# Tuning a minibinder against a DUF2958 protein

The target is a DUF2958 domain-containing protein from Alicyclobacillus.

Target sequence: MELWTQEIAAQTPALYATEDVNLANKQITAKFFALGSGLTWYVAEAETQADGDVLFFGYVDHGGDAFLSEWGYFTLNELTALQWWGIPRVERDLHFHAKPFYQIAHR

Starting binder sequence: MTEADREIDEAADNLEAAEEAYDNGEIDKAELQRARIANYLAYRQASRRATSPSANRRRRRFLLIYRRVLRRVR

Predicted complex (target, then binder):
């Protein structure tokens, strides 16, 4: 499964482009998850790096644990490297449609 | 104390030092932003490997510093 497509990239602002938008109102354009881990990644901003990796800014949800969950950074290479027995663990939610963060989490 | 635990503490120490340097005018906003990104990524990598009961206390310390910096300087 392709995690980061040209279509989603075209919809996703560059890093810091939504700096003046409150976290609750940031548009989330992609959702990634790893079943069995409880981890979910919500993407608000993305920027392709010089080495070809993609740096994301978004919300990392640790199974609903408010203490461990936070807005932060993660990379496409990090997500694709997450494997169990050589099998990629991270998938993109194909039913997810872009929406503001407050519709995902009541924070 | 494991290596992962030390790495979490180091990321917290580095981020706190960067915040102090920013307050002192020694680094600018862009430098603080880069330090936050680098140390958050280091934290995530270390936190994944940290398994002791004390690991949650160290995660809490890092996240409190990180949240303070994040909300102050995006």
């Amino acid at each position: 499964m392709e995690l980061w497509t040209q279509e989603i990239a075209a919809q996703t602002p560059a890093l810091y482009a939504t700096e003046d938008v409150n976290l609750a109102n940031k548009q989330i354009t992609a959702k990634f998850f790893a079943l069995g881990s409880g981890l979910t990644w919500y993407v608000a901003e993305a920027e392709t790096q010089a080495d070809g990796d993609v740096l994301f800014f978004g919300y990392v949800d640790h199974g609903g644990d408010a203490f461990l969950s936070e807005w932060g950074y993660f990379t496409l290479n990090e997500l694709t490297a997450l494997q169990w027995w050589g099998i990629p663990r991270v998938e993109r939610d194909l039913h997810f449609h872009a929406k503001p963060f407050y519709q995902i989490a009541h924070r | 104390m494991t290596e992962a635990d030390r790495e979490i503490d180091e990321a917290a120490d580095n981020l706190e030092a960067a915040e102090e340097a920013y307050d002192n005018g020694e680094i600018d906003k862009a430098e603080l932003q880069r330090a936050r990104i680098a140390n958050y990524l280091a934290y995530r990598q270390a936190s994944r490997r940290a398994t002791s009961p004390s690991a949650n206390r160290r995660r809490r310390r890092f996240l409190l510093i990180y949240r303070r910096v994040l909300r102050r300087v995006r």

Every structure and binding outcome here is a computed prediction, with no measurement behind it.

## 1. Tyr66→His

Swapping Tyr66→His in the binder's helix 3 decreases predicted affinity. Histidine keeps the hydrogen bond to the backbone of target Trp71 but gives up tyrosine's packing against Glu70 and Trp71. New contacts around target Phe67 apparently do not compensate, and the starting design remains the current lead.

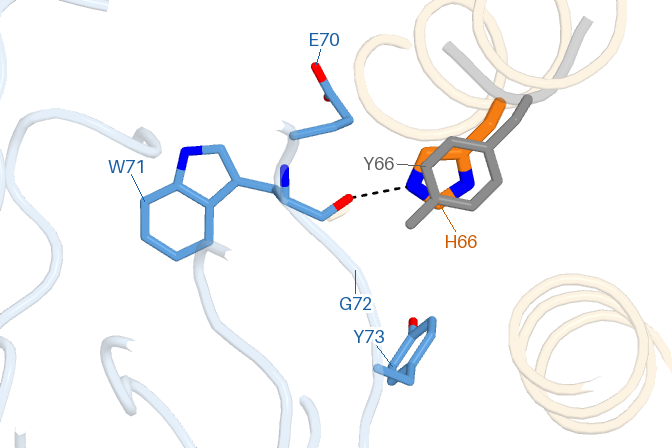
Tyr66→His beside target Glu70, Trp71 and Tyr73, with the old side chain gray, the new one orange and target residues blue. These views use one predicted model apiece and draw its polar contacts as dashes; the text goes by what most predictions agree on, which may be fewer bonds.

## 2. Arg44→Ala/Leu70→Tyr

With Arg44→Ala/Leu70→Tyr, the binder is predicted to bind far worse, and no reliable complex emerges. In the current lead, Arg44 of helix 2 lies against target Val60 and forms a salt bridge with Glu78, while Leu70 of helix 3 meets target Phe57. Lost charge pairing or added bulk could be responsible.

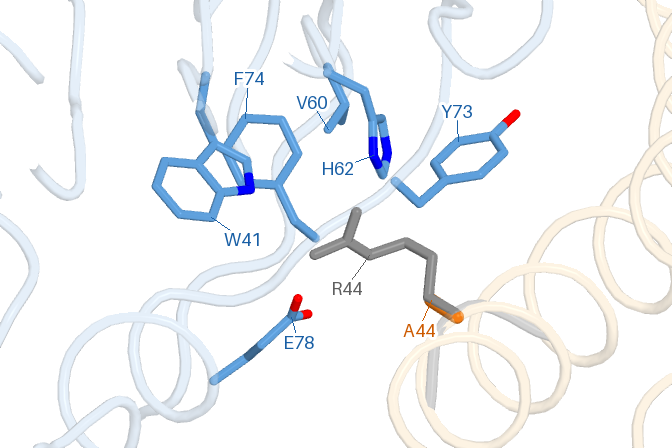
Arg44→Ala, overlaid on the lead's pose, near target Val60, Tyr73 and Glu78.

## 3. Arg36→Val/Arg67→Phe

The Arg36→Val/Arg67→Phe variant outperforms the start in silico and becomes the current lead. In helix 2, valine gives up hydrogen bonds to target Tyr16 and Tyr73. In helix 3, phenylalanine still rests against target Glu70 but loses arginine's salt bridge and backbone hydrogen bonds.

These losses do not explain the gain. Neighbors may contribute, since binder Tyr40 now hydrogen-bonds to target Glu70 and binder Leu41 reaches target Thr75.

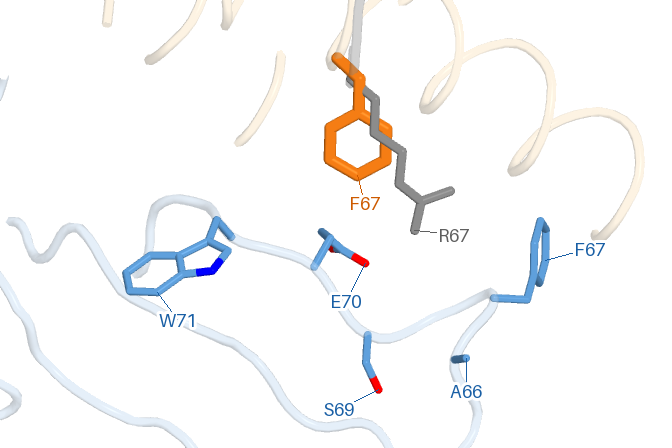
Binder Arg67→Phe beside target Phe67, Ser69 and Glu70.

## 4. Gln33→Lys/Tyr40→Asp

Predicted affinity increases with Gln33→Lys/Tyr40→Asp, and both helix 2 swaps carry forward. Lys33 stays against target Tyr16 and adds a salt bridge to Glu19. Asp40 trades tyrosine's broad packing and its bond to target Glu70 for a hydrogen bond to the backbone of target Tyr73. Together, the new polar contacts seem to outweigh the cost of placing an acid near Glu70.

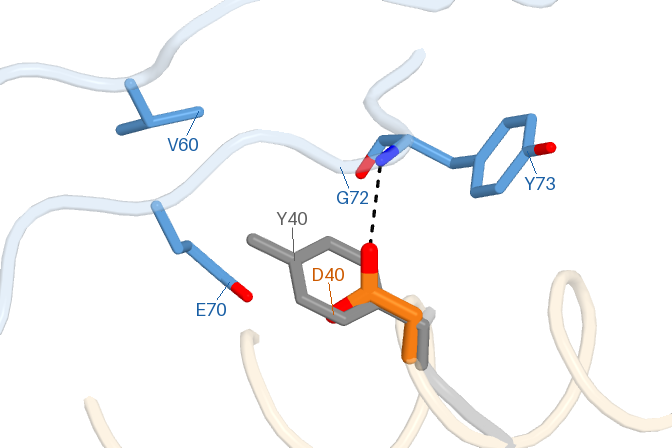
Tyr40→Asp among target Val60, Glu70, Gly72 and Tyr73.

## 5. Leu41→Asp/Arg60→Gly

Leu41→Asp/Arg60→Gly sharply decreases predicted affinity, leaving the binder without a dependable placement. Leu41 had covered target Tyr73, Phe74 and Thr75, and Arg60 had leaned on target Phe67. Burying a charge against aromatic residues is costly, and glycine can loosen a helix, so either swap could be at fault.

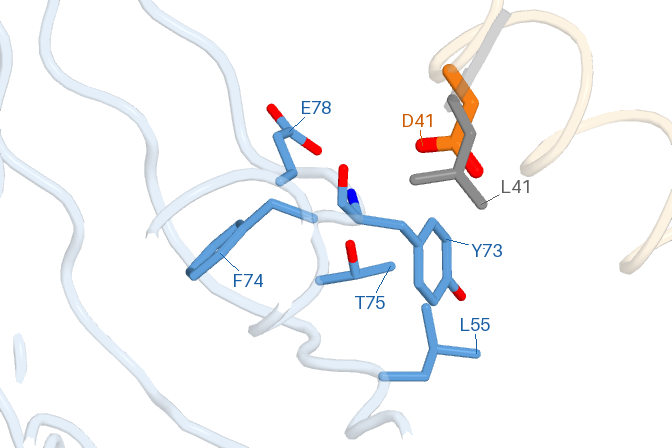
Leu41→Asp, overlaid on the lead's pose, near target Tyr73, Phe74 and Thr75.

## 6. Asp40→Ala

Predicted affinity is much lower with Asp40→Ala. Alanine only grazes target Tyr73, and its methyl group cannot hydrogen-bond to that residue's backbone. Because this swap stands alone, it suggests that aspartate's bond is worth more than relief from the like charge of target Glu70.

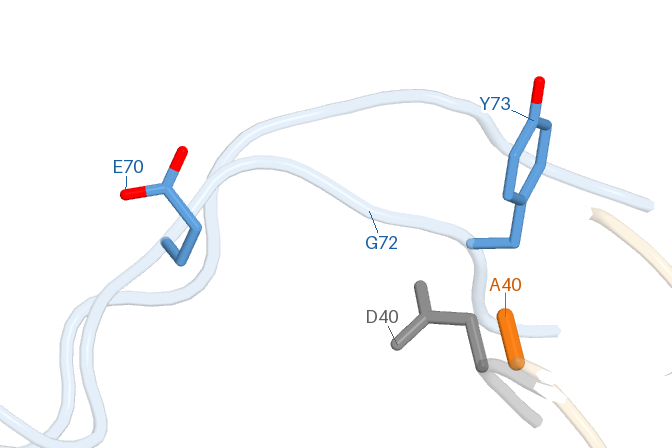
Asp40→Ala beside target Glu70, Gly72 and Tyr73.

## 7. Val73→Trp

Val73→Trp, at the end of helix 3, underperforms badly in silico. Valine had only brushed target Tyr16, so there was little contact to lose. The large indole may not fit here, but with no trustworthy model of the complex, the cause stays uncertain.

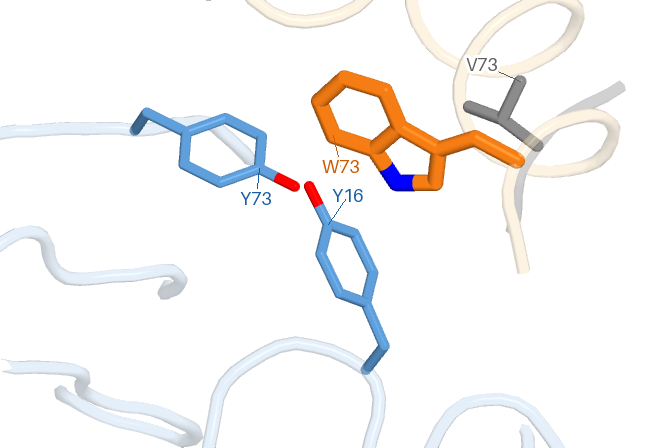
Binder Val73→Trp near target Tyr16 and Tyr73.

## 8. Tyr66→Ile/Arg74→Thr

The Tyr66→Ile/Arg74→Thr variant is predicted to bind far worse, and its position on the target is unresolved. Isoleucine's side chain cannot replace the hydrogen bond to the backbone of target Trp71. Threonine is probably too short to stand in for the binder's terminal Arg74, which lies against target Tyr16 and Phe57, pairs with Glu45 and hydrogen-bonds to Tyr73. The two effects cannot be separated.

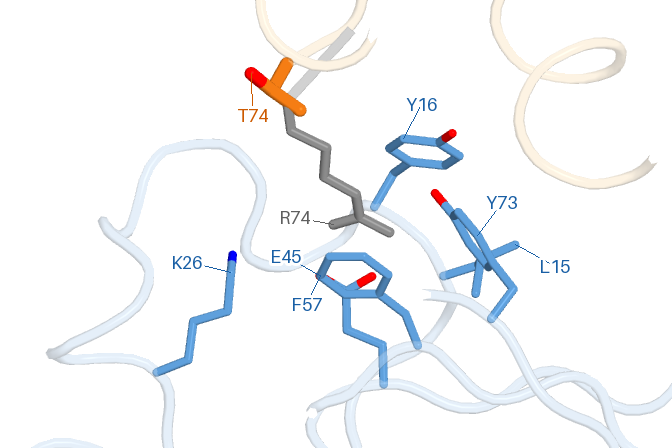
Arg74→Thr, overlaid on the lead's pose, near target Tyr16, Glu45, Phe57 and Tyr73.

## 9. Leu41→Glu/Gln45→Tyr

Predicted affinity decreases with Leu41→Glu/Gln45→Tyr in helix 2. Leucine's packing on target Tyr73, Phe74 and Thr75 disappears, as does glutamine's faint touch on target Glu78, and neither replacement finds a steady partner. The binder shifts, and its Asp40 loses the bond to the target backbone. Like variant 5, this suggests that an acid is unwelcome at position 41, though neither isolates it.

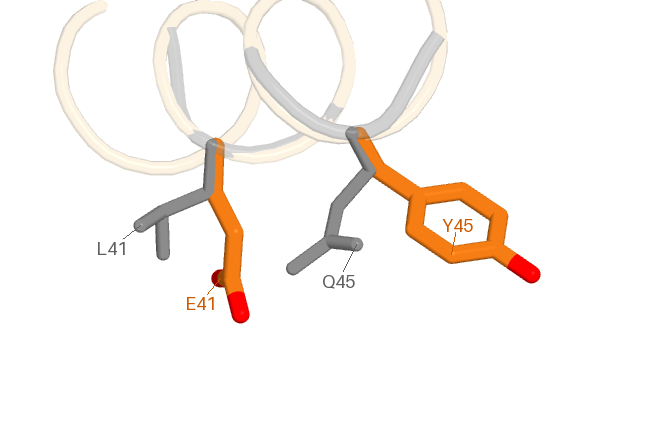
Leu41→Glu/Gln45→Tyr, with the old binder overlaid on the new pose and no target residue near enough to draw.

## 10. Ile37→Tyr

Ile37→Tyr in helix 2 greatly decreases predicted affinity and yields no credible bound arrangement. Isoleucine had nestled against Leu55 and Tyr73 on the target's strands. A rigid ring with a polar tip is probably too large for that hydrophobic spot.

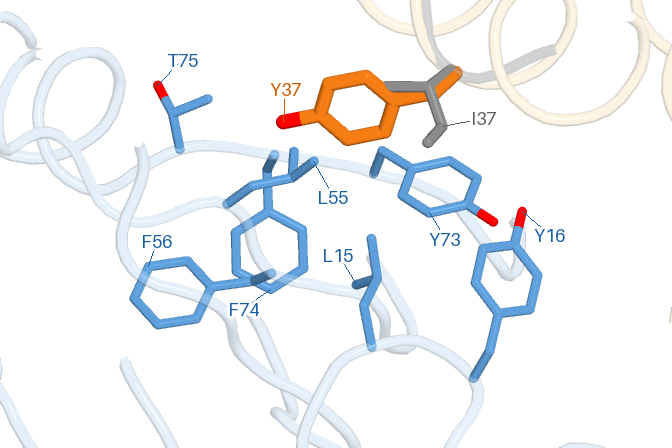
Ile37→Tyr, overlaid on the lead's pose, near target Leu15, Leu55 and Tyr73.

## 11. Ile37→Phe/Arg60→Gln

For Ile37→Phe/Arg60→Gln, predicted affinity is far lower, again without a reliable pose. Phenylalanine lacks tyrosine's hydroxyl, which points to ring bulk beside target Leu55 and Tyr73 as a shared problem. However, replacing binder Arg60, which rests on target Phe67, may also contribute.

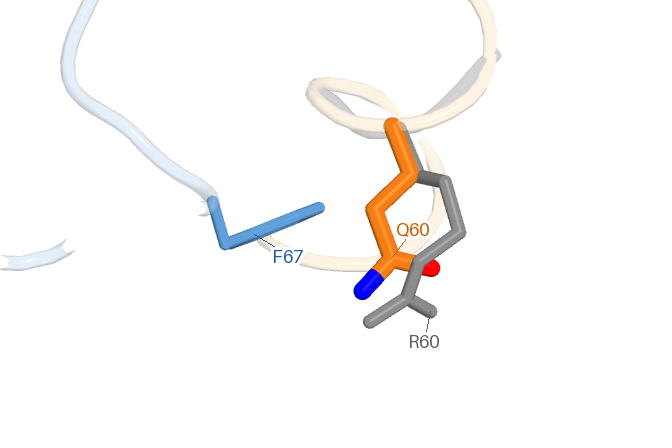
Arg60→Gln, overlaid on the lead's pose, beside target Phe67.

## 12. Tyr66→His

Tried on the current lead, Tyr66→His increases predicted affinity and is kept. Histidine preserves the bond to the backbone of target Trp71. Meanwhile, binder Leu63 gains contact with target Leu68, and binder Leu70 with target Phe57 and Trp71.

In variant 1, this swap cost tyrosine's packing, but the lead had since lost those contacts anyway. With less to sacrifice, the smaller ring may now let helix 3 settle more snugly.

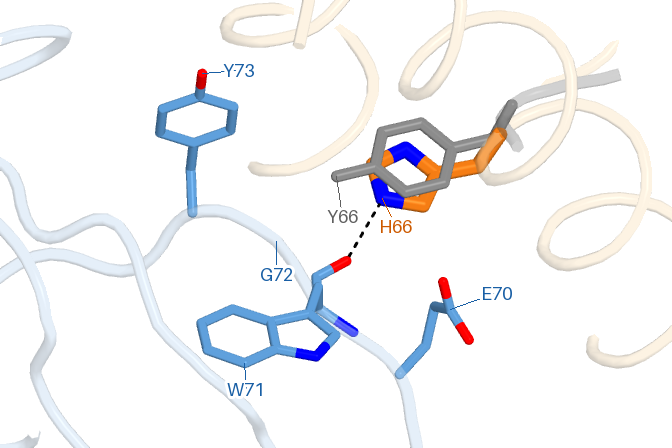
Tyr66→His near target Glu70, Trp71, Gly72 and Tyr73.

## 13. Lys33→Met/Leu41→Trp

Lys33→Met/Leu41→Trp underperforms the current lead by a wide margin in silico, and no convincing complex forms. Lys33 had rested on target Tyr16, and Leu41 on target Leu55, Tyr73, Phe74 and Thr75. Tryptophan may overfill leucine's site, while methionine removes a positive charge near target Glu19. Either could matter.

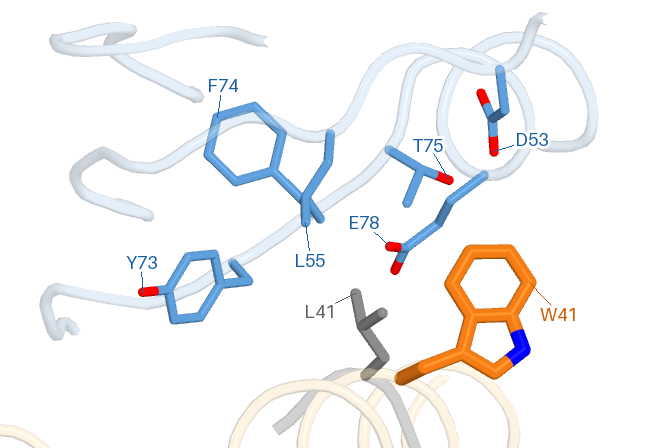
Leu41→Trp among target Leu55, Tyr73, Phe74 and Thr75.

## 14. Phe67→Arg

With Phe67→Arg, which restores its original residue, the binder is predicted to bind better and becomes the current lead. Phenylalanine merely lay against target Glu70, whereas arginine forms a salt bridge with it and hydrogen-bonds to the backbone of target Phe67 and Ser69.

An acid beside loop carbonyls is a natural partner for arginine. In hindsight, variant 3 may have owed its gain to Arg36→Val, although the surrounding residues have changed since.

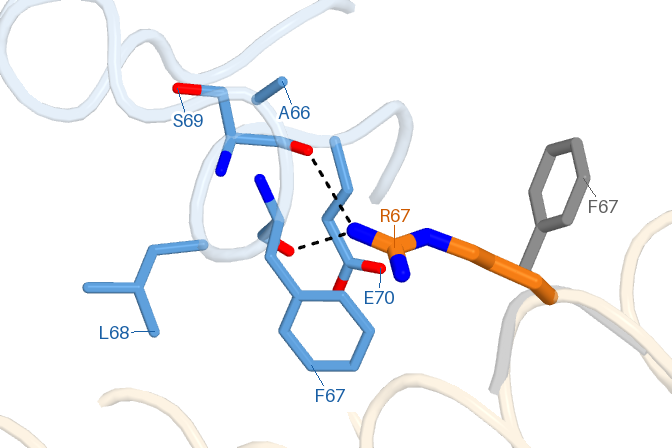
Binder Phe67→Arg beside target Phe67, Leu68, Ser69 and Glu70.

## 15. Ile37→Met

Ile37→Met leaves predicted affinity essentially unchanged, so the current lead keeps isoleucine. Methionine touches the same target residues, Leu55 and Tyr73. Its flexible, nonpolar chain seems to adapt to a space that suited neither aromatic ring.

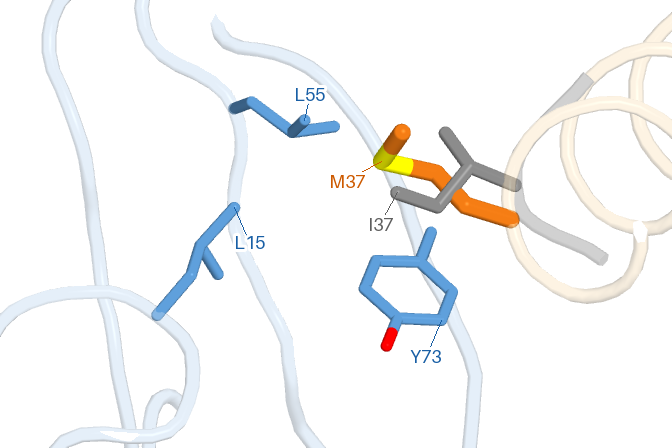
Ile37→Met near target Leu15, Leu55 and Tyr73.

## 16. Leu63→Arg

Predicted affinity decreases steeply with Leu63→Arg in helix 3. Leucine had packed against target Phe67, Leu68 and Glu70. Arginine adds a salt bridge to Glu70 and a bond to the Leu68 backbone but leaves Phe67, and binder His66 loses its bond to target Trp71. The new polar contacts apparently cannot repay the lost packing and the disturbance nearby.

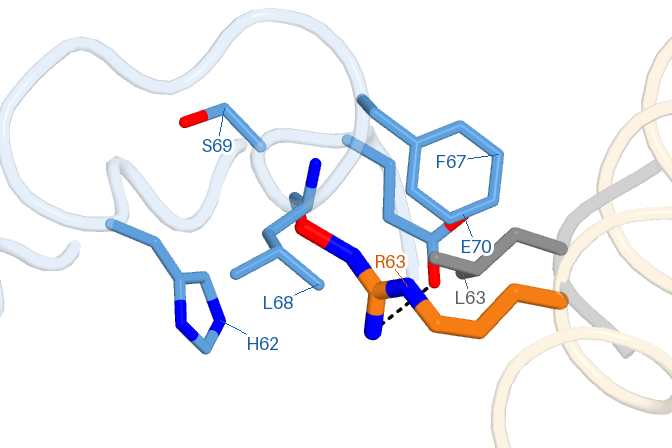
Leu63→Arg beside target Phe67, Leu68 and Glu70.

## 17. Arg74→Tyr

The Arg74→Tyr variant is predicted to bind much worse. Tyrosine retains contact with target Tyr16 and Phe57 and also lies against Glu19 and Lys26. However, the salt bridge to target Glu45 becomes a hydrogen bond, and the bond to target Tyr73 disappears. Arginine's polar contacts seem to matter more than extra packing, despite the nearby positive charge of Lys26.

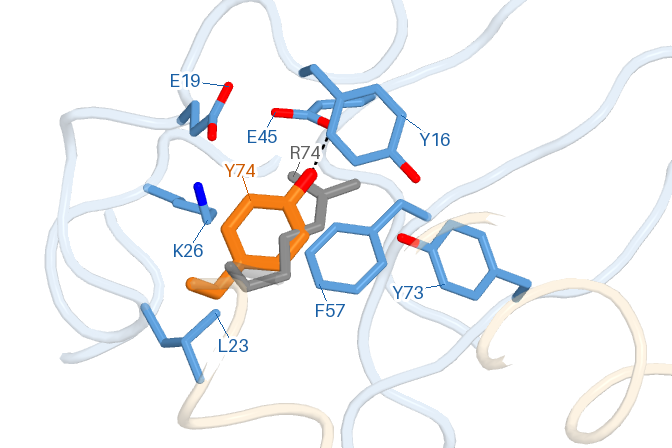
Arg74→Tyr among target Tyr16, Lys26, Glu45 and Phe57.

## 18. Lys33→Arg/Asp40→Thr

Lys33→Arg/Asp40→Thr strongly underperforms in silico. Arg33 stays on target Tyr16 and makes a salt bridge to Glu19, which lysine no longer does in the current lead. Thr40 only skims target Tyr73 without bonding to its backbone, and binder His66 loses its bond to target Trp71. The resemblance to variant 6 makes position 40 the likelier cause.

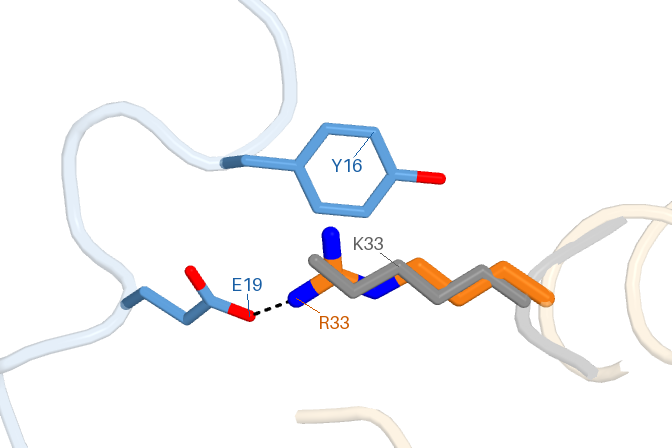
Lys33→Arg beside target Tyr16 and Glu19.

## 19. Asp40→Glu/Leu70→Phe

With Asp40→Glu/Leu70→Phe, predicted affinity is far lower. The local contacts do not explain this: Glu40 still bonds to the backbone of target Tyr73, and Phe70 still meets target Phe57 and Trp71. Packing is lost elsewhere, on target Leu68, Phe74 and Leu82, so one or both larger side chains may disturb how the helices sit.

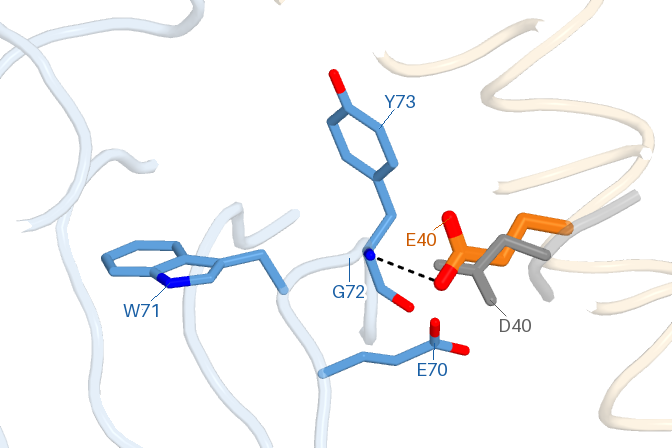
Asp40→Glu near target Glu70, Trp71, Gly72 and Tyr73.

## What this target wants from a binder

The best design is variant 14, which carries Gln33→Lys/Arg36→Val/Tyr40→Asp/Tyr66→His and is predicted to bind far better than the start.

Final binder sequence: MTEADREIDEAADNLEAAEEAYDNGEIDKAELKRAVIANDLAYRQASRRATSPSANRRRRRFLLIHRRVLRRVR

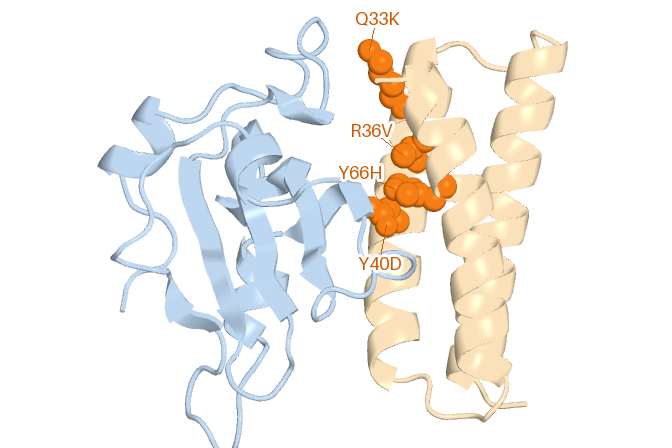
The final complex, with the target pale blue, the binder pale orange and side chains that differ from the start as orange spheres.

On helix 2, the predictions favor medium-sized nonpolar residues over the target's strands: isoleucine or methionine at 37 against target Leu55 and Tyr73, and leucine at 41 against target Tyr73, Phe74 and Thr75. Position 40 is best served by aspartate, which bonds to the target backbone. Lys33 and Val36 belong to the favored combination, though neither was tested alone.

Along helix 3 and the tail, they favor Leu63 against target Phe67 and Leu68, with Arg67 and Arg74 paired to target Glu70 and Glu45, respectively. Binder Leu70 covers target Phe57 and Trp71. His66 bonds to the target backbone, but is preferred to tyrosine only in the later background.

The predictions argue against aromatic rings at binder position 37, alanine at 40, arginine at 63, tryptophan at 73 and tyrosine at 74. Paired swaps also cast doubt on acids or tryptophan at 41 and rings at 70. Overall, they favor a close fit and well-placed polar bonds over added bulk.